Substitutions in a nanobody against the bacterial transcriptional regulator YhcF

The target is YhcF, a DNA-binding transcriptional regulator of the GntR family from Sphingobacterium; the sequence used is: MLFTSDKPIYQQLVELIQIDILENKWPEGERVPSVRELAGNLEVNPGTVMRAYEQLQEEQILFNLRGRGLFVAEHAKAIILKSQQRYMIELEMPNFIKKMKQLDISIEEFIKQHNQS
The binder is a nanobody (VHH), numbered like the target sequentially along its chain, and its starting sequence is: QVQLQESGGGLVQAGGSLRLSCAASGGISGINIMAWFRQAPGKAREFAAGIILIGGTIDYEDSVKGRFTISRDNAKNTMYLQMNSLKPEDTAVYYCAALRGGLNPNRWEEDAYDYWGKGTQVTVSS

Backbone model:
Amino acid sequence: MLFTSDKPIYQQLVELIQIDILENKWPEGERVPSVRELAGNLEVNPGTVMRAYEQLQEEQILFNLRGRGLFVAEHAKAIILKSQQRYMIELEMPNFIKKMKQLDISIEEFIKQHNQS
Amino acid sequence: QVQLQESGGGLVQAGGSLRLSCAASGGISGINIMAWFRQAPGKAREFAAGIILIGGTIDYEDSVKGRFTISRDNAKNTMYLQMNSLKPEDTAVYYCAALRGGLNPNRWEEDAYDYWGKGTQVTVSS
């Protein structure tokens, strides 16, 4: 959603950075903005940026080069895509199918209707 | 592709109020900065008001500060511009604009924006 208010700001920032990486605004192998640069540009607390960067490092999407700063991992896109695929298969798709059954919508007819794309 | 649709423009007497809406649709993931620009007759398109979505910071051009207010409806993916105490100088086409990503040092400048609406005319009569 464009306007989400229910997630912690640091989690929203993690998701924004993941999208930036997938779209090559933050290219793999390249240095990311410093905590101060990003916090200043977005006008968010530097601690929030630090928290987001820490989570991305835990996920192996970012890595630290001593004396050089933080960088986007060479396989960051693949990690992000695999995580998003797992989330879709394990959470979003089952919930969508459950809703279709509640509304008496045939899964087969839905697929047939949209194969024209 | 992100689509932005403005509405709410019209003709109003000086001192009156209008509320503009900008509905965002399509591939809106990753949009973090939205703004209102305006273009008066014979002038360049200029920043009026903007919001950084991830924290809610709002900024206004000096001539509208105190009279214009940005708000949003998260459920509808819609940004609003409440325009009070309108002056003839506020007559312009008002455009909604959106910018993807988390870092842009020129975020209130026209050329920073990836997506634009068609605009909505606001005319303030004497």
Every structure and every binding effect described here was computed, not measured.

The first mutant carries Gly101Trp, in CDR3 of the binder. In the parent sequence, which here is the starting design, Gly101 only grazes Leu16, Asp20 and Lys25 of the target. The modelled interface deteriorates sharply, and the parent sequence stays. Trp101 has no reliably modelled position. Glycine has no side chain, so the likely problem is a lack of room for a large one.

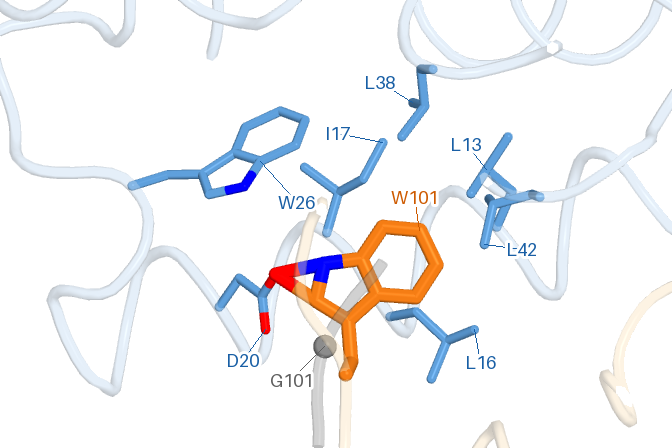
Gly101Trp in close-up, with the old side chain in gray, the new one in orange and target residues Leu16, Asp20 and Trp26 among those in blue. Here and below, any dashes link polar atoms that lie close in one sampled model; the text goes by what most predictions agree on, which may be fewer bonds.

The next mutant has Met34Ile, in CDR1. Met34 lies against Phe3, in a loop of the target. This substitution is predicted to strengthen binding, and it is carried forward into the parent sequence. Ile34 touches Leu2 as well as Phe3, and the CDR3 residues Arg100 and Leu103 gain contacts with the target helix that holds Leu13, Leu16 and Ile19. A compact hydrophobic side chain probably suits the greasy Leu2 and Phe3 pair.

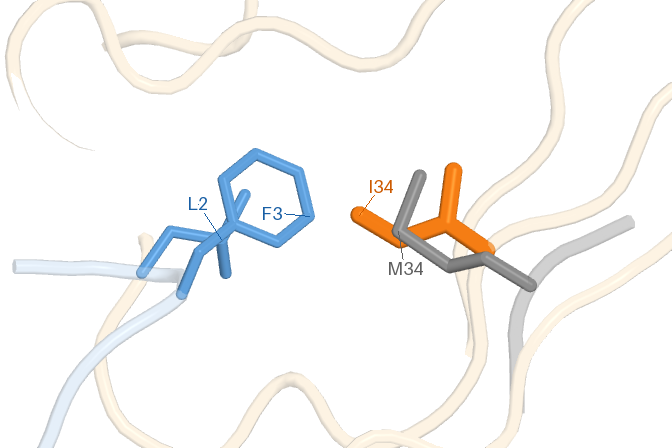
Met34Ile beside target residues Leu2 and Phe3.

Asn32Ile is also in CDR1. Asn32 rests on the target's Leu16, a helix residue. The mutant is a poorer predicted binder, so Asn32 is kept. Ile32 still rests on Leu16, so the direct contact does not explain the loss. Elsewhere, the binder's Asp59 now sits close to the target's Glu43, and repulsion between these two negative charges may contribute.

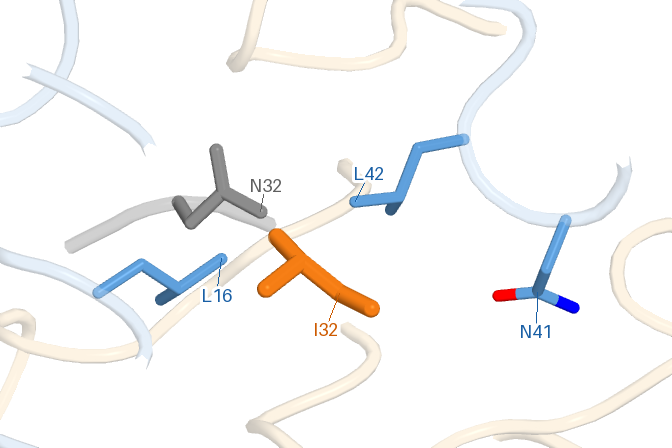
Asn32Ile beside target residues Leu16, Asn41 and Leu42.

In CDR3, Asn104Phe replaces a residue that hydrogen-bonds to Trp26 of the target. Predicted affinity hardly moves, and the parent sequence keeps Asn104. Phe104 lies against Asp20 and Lys25 instead, while the backbone of Leu103 gains a hydrogen bond to Trp26 and that of Arg100 loses one to Lys25. The exchange of polar contacts for a broader aromatic surface seems roughly even.

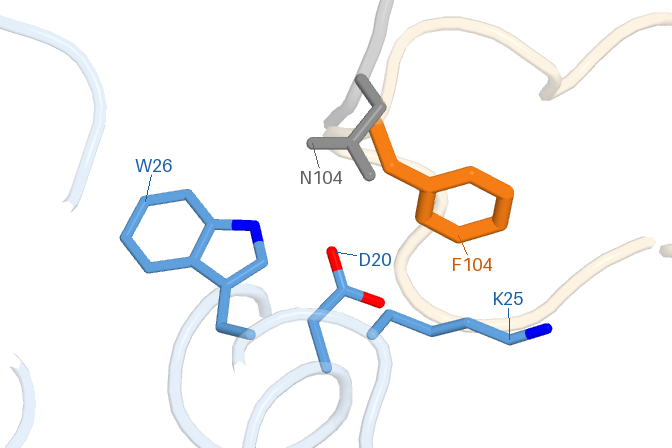
Asn104Phe beside target residues Asp20, Lys25 and Trp26.

The following mutant combines Thr57Pro, in CDR2, with Asn104Phe. Thr57 touches Glu43 in a target loop, and Asn104 again bonds to Trp26. The pair is superior by the score, and both substitutions enter the parent sequence. Pro57 touches Leu42 as well as Glu43, while Phe104 sits as it did alone. Since Asn104Phe by itself changed little, the predicted gain seems to depend on Pro57, perhaps through its added hydrophobic contact, though Thr57Pro was not tried alone.

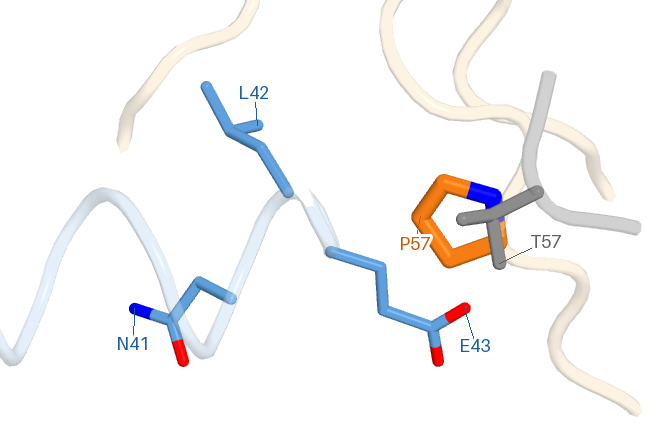
Thr57Pro beside target residues Asn41, Leu42 and Glu43.

Ala112Pro lies in CDR3, where Ala112 has no steady contact with the target. The modelled interface is essentially unchanged, and Ala112 remains. Pro112 merely brushes Lys25, which fits a position at the edge of the interface with little influence on it.

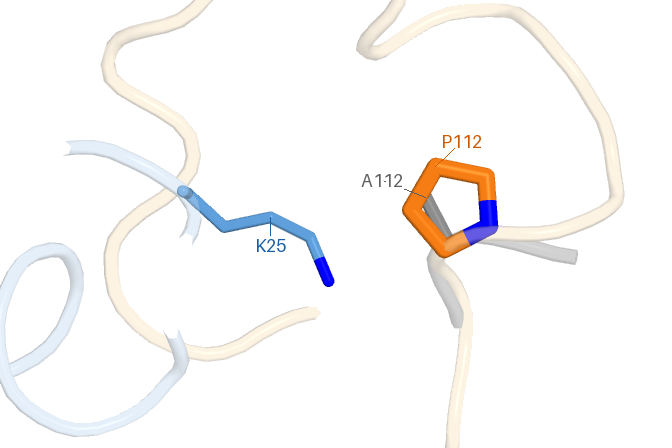
Ala112Pro beside target residue Lys25.

Two CDR2 substitutions come together next, Ile52Leu and Gly56Ser. Ile52 lies against the target's Leu42, which Gly56 just grazes. The mutant is a much poorer predicted binder, and neither substitution is kept. Leu52 only skims Asn41 and Leu42, and Ser56 has no steady contact. The weakened contact with Leu42 may matter, but the pair does not show which substitution does the harm.

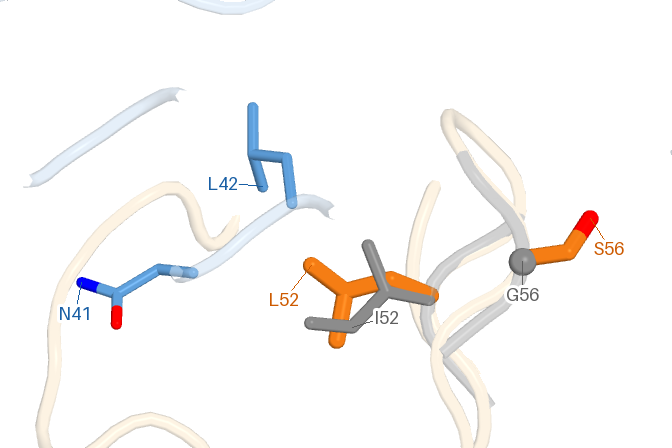
Ile52Leu and Gly56Ser beside target residues Asn41 and Leu42.

Gly101Tyr returns to the CDR3 glycine, which now lightly touches Leu16, Ile19 and Asp20 on the target helix. It is predicted to weaken binding severely, and Gly101 stays. Tyr101 cannot be placed with confidence. As with tryptophan, bulk is the simplest explanation.

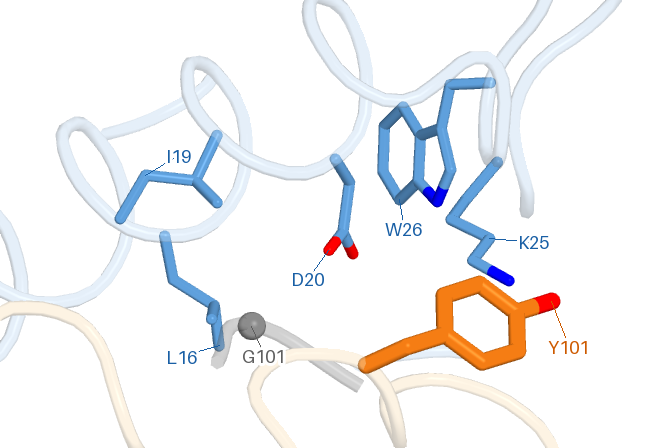
Gly101Tyr beside target residues Leu16, Ile19, Asp20, Lys25 and Trp26.

Gly101Asn puts a smaller, polar side chain at the same point, against the same light contacts. Predicted affinity again falls steeply, and the parent sequence is unchanged. Asn101 has no dependable position either. A side chain well short of an aromatic ring in size is thus also poorly tolerated in the model, which suggests that the space beside the helix is very tight.

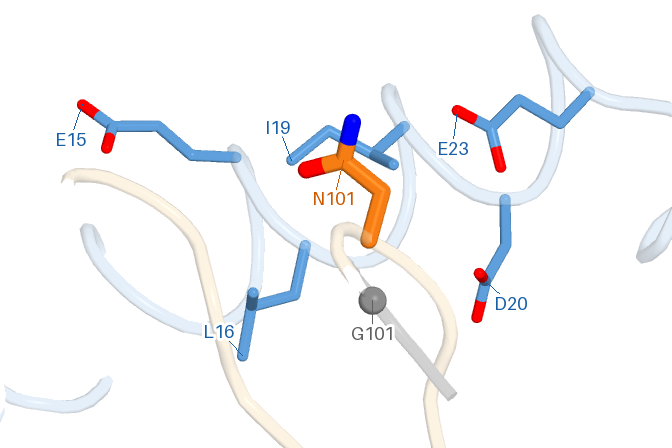
Gly101Asn, laid onto the pose of the earlier design, beside target residues Glu15, Leu16, Ile19, Asp20 and Glu23.

Another CDR2 pair is Gly55Tyr with Pro57Asp. Gly55 grazes Leu42, Glu43 and Val44, and Pro57 lies against Leu42 and Glu43. By the score the mutant is far inferior, and both parent residues stay. Neither new side chain is placed reliably. Asp57 would bring a negative charge towards Glu43, a plausible handicap, but Tyr55 may be equally to blame.

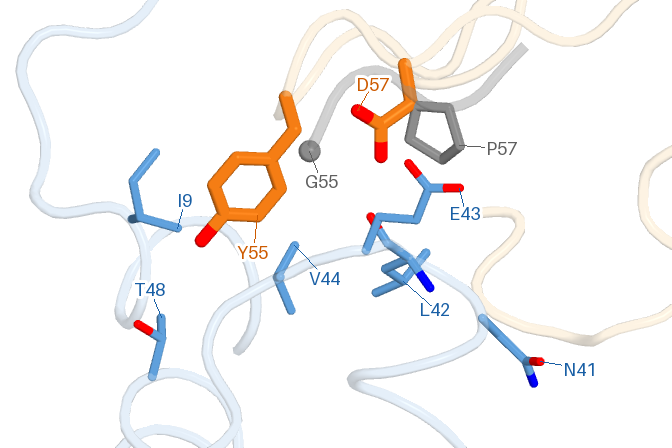
Gly55Tyr and Pro57Asp beside target residues including Asn41, Leu42, Glu43 and Val44.

Ile52Leu is now made alone, with Ile52 against Leu42 as before. The modelled interface deteriorates badly, and Ile52 is retained. Leu52 still touches Leu42, but Pro57 loses its contact there, the backbone of Leu103 loses its hydrogen bond to Trp26, and Phe104 moves off Asp20. Leucine and isoleucine match in size and polarity, so side-chain shape is the likelier cause. This substitution alone is enough for a large predicted loss, whatever Gly56Ser added in the earlier pair.

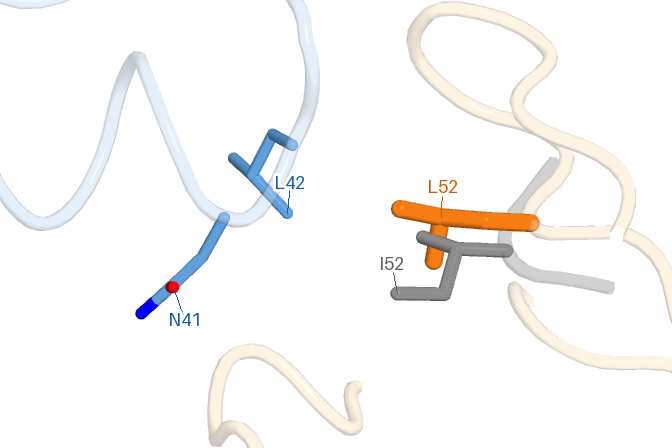
Ile52Leu beside target residues Asn41 and Leu42.

Leu53Thr in CDR2 is paired with Phe104Tyr in CDR3. Leu53 lies against Leu2 and Phe3, and Phe104 against Asp20 and Lys25. The pair is a far poorer predicted binder and is not kept. Thr53 reaches only Phe3, while Tyr104 shifts to Asn41. Threonine is smaller and more polar than leucine, which may suit the greasy loop less well, but the two effects are not separated here.

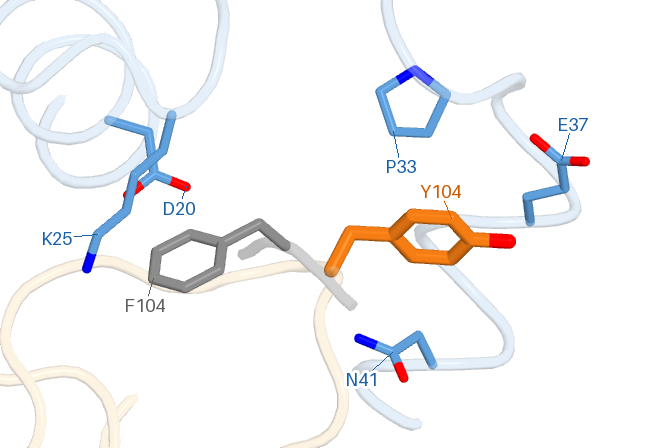
Phe104Tyr beside target residues Asp20, Lys25, Pro33, Glu37 and Asn41.

Leu53Tyr is combined with Gly101Ser. The old residues are Leu53, against Leu2 and Phe3, and Gly101, at the edge of Leu16, Ile19 and Asp20. Predicted affinity drops heavily, and the parent sequence stands. Neither Tyr53 nor Ser101 has a trustworthy position. Both side chains are larger than those they replace, so crowding at either site could be responsible.

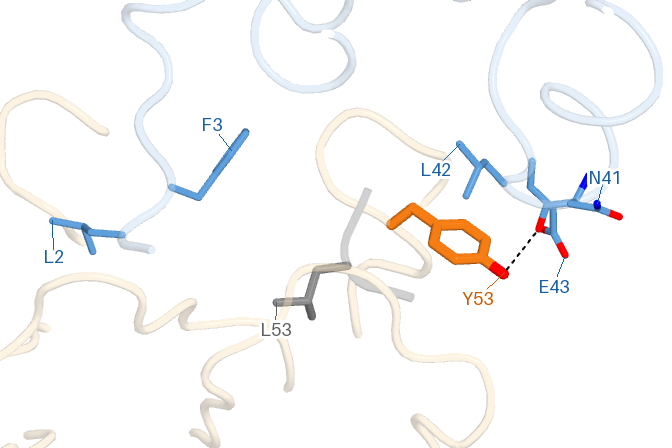
Leu53Tyr beside target residues Leu2, Phe3, Asn41, Leu42 and Glu43.

Arg107Lys, in CDR3, keeps the positive charge at a residue that only grazes Asn41. The mutant is predicted to bind about as well as its parent, and Arg107 stays. Lys107 hydrogen-bonds to Asn41, but Phe104 loses Asp20 and Lys25, and the backbone bond of Leu103 moves from Trp26 to Asn41. Gains and losses appear to offset each other.

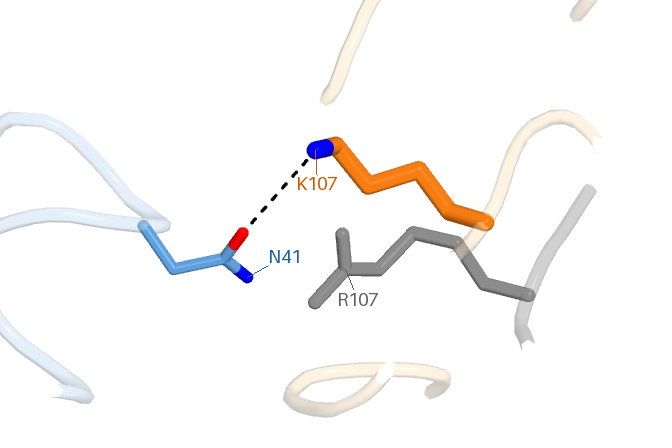
Arg107Lys beside target residue Asn41.

Leu103Ile and Arg107Trp are made together in CDR3. Leu103 sits among Leu16, Ile17, Trp26 and Leu42, with backbone hydrogen bonds to Asp20 and Trp26; Arg107 grazes Asn41. The pair is inferior by the score, and neither substitution is kept. Ile103 gains Leu38 but loses Trp26, including the backbone bond, and Trp107 has no steady contact. The lost Trp26 contacts are a possible reason, though the blame cannot be divided.

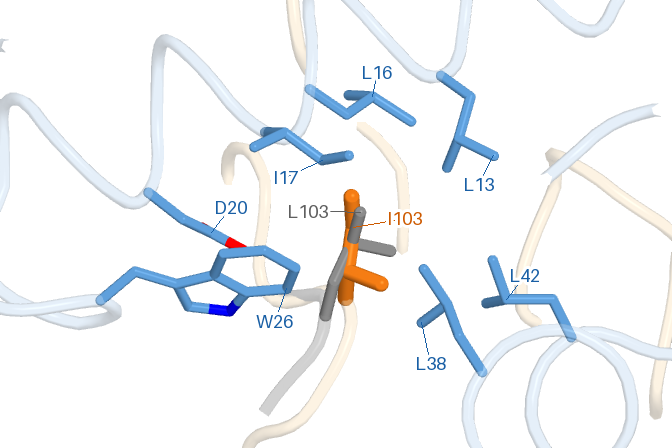
Leu103Ile beside target residues including Leu16, Ile17, Asp20, Trp26 and Leu42.

Ile31Lys changes a CDR1 residue that rests on Leu2. It is predicted to weaken binding greatly, and Ile31 stays. Lys31 has no steady contact, and Leu53 also loses Leu2. A positive charge is a poor match for a hydrophobic leucine, which probably accounts for much of the loss.

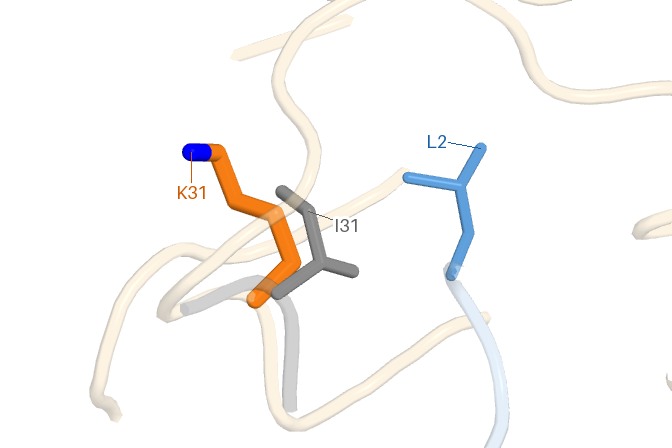
Ile31Lys beside target residue Leu2.

Leu53Thr appears by itself, replacing the leucine that covers Leu2 and Phe3. The modelled interface worsens, and Leu53 remains. Thr53 keeps Phe3 but not Leu2, consistent with a smaller, more polar side chain filling a greasy site less well. The predicted loss is smaller than when Phe104Tyr came with it.

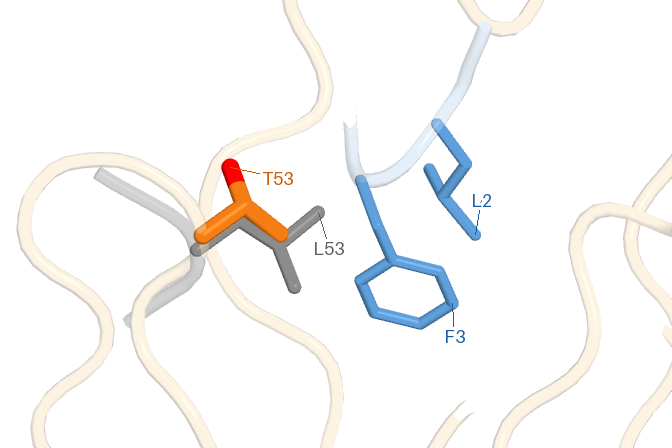
Leu53Thr beside target residues Leu2 and Phe3.

Ile34Val in CDR1 is joined by Phe104Tyr in CDR3. Ile34 touches Leu2 and Phe3; Phe104 touches Asp20 and Lys25. Predicted affinity stays about level, and the parent sequence is kept. Val34, shorter by one carbon, holds only Phe3, while Tyr104 turns to Pro33 and Asn41. The pair is tolerated, but the separate effects stay unknown.

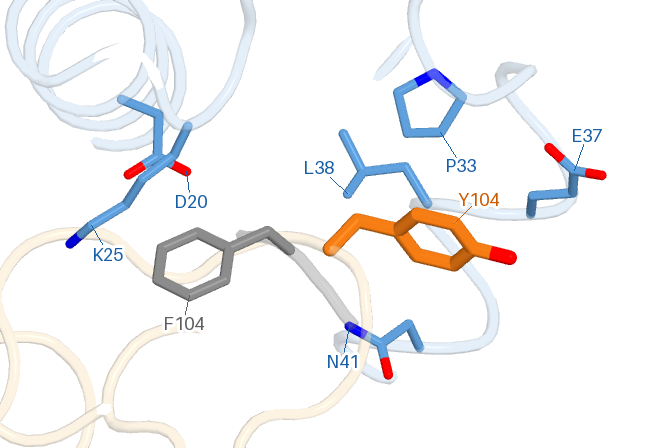
Phe104Tyr beside target residues Asp20, Lys25, Pro33, Glu37, Leu38 and Asn41.

The best predicted design therefore carries Met34Ile, Thr57Pro and Asn104Phe, and is a better predicted binder than the starting design, in a pose modelled with moderate confidence. Its sequence is: QVQLQESGGGLVQAGGSLRLSCAASGGISGINIIAWFRQAPGKAREFAAGIILIGGPIDYEDSVKGRFTISRDNAKNTMYLQMNSLKPEDTAVYYCAALRGGLFPNRWEEDAYDYWGKGTQVTVSS

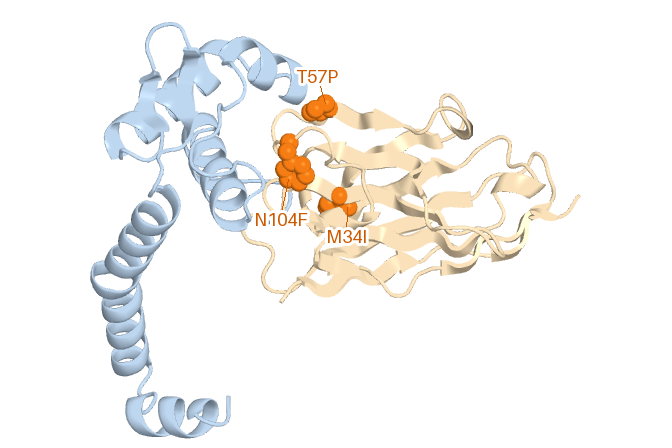
The whole final complex, with the target in pale blue, the binder in pale orange and the side chains that differ from the start as orange spheres.

The predictions favor a binder that meets this target with a mostly hydrophobic surface. Around Leu2 and Phe3, they favor isoleucine at 31 and 34 and leucine at 53; lysine at 31 and threonine at 53 both cost predicted affinity, while valine at 34 was level only in a pair. Against Leu42, isoleucine at 52 is strongly preferred to leucine, and proline at 57 seems helpful. Asn32 is better kept than exchanged for isoleucine, so more grease is not always an improvement. Position 101 should stay glycine: tryptophan, tyrosine and asparagine each failed badly in the model, as did serine alongside Leu53Tyr. In the final model Arg100 forms a salt bridge with Glu23, and Leu103 fills the hydrophobic ground near Trp26, though neither was tested alone. Positions 104, 107 and 112 look more forgiving, at least for phenylalanine, lysine and proline respectively. Added negative charge near Glu43 or Glu23 is best avoided on general grounds; the binder's own Asp114 already lies close to Glu23, and no substitution there was tried.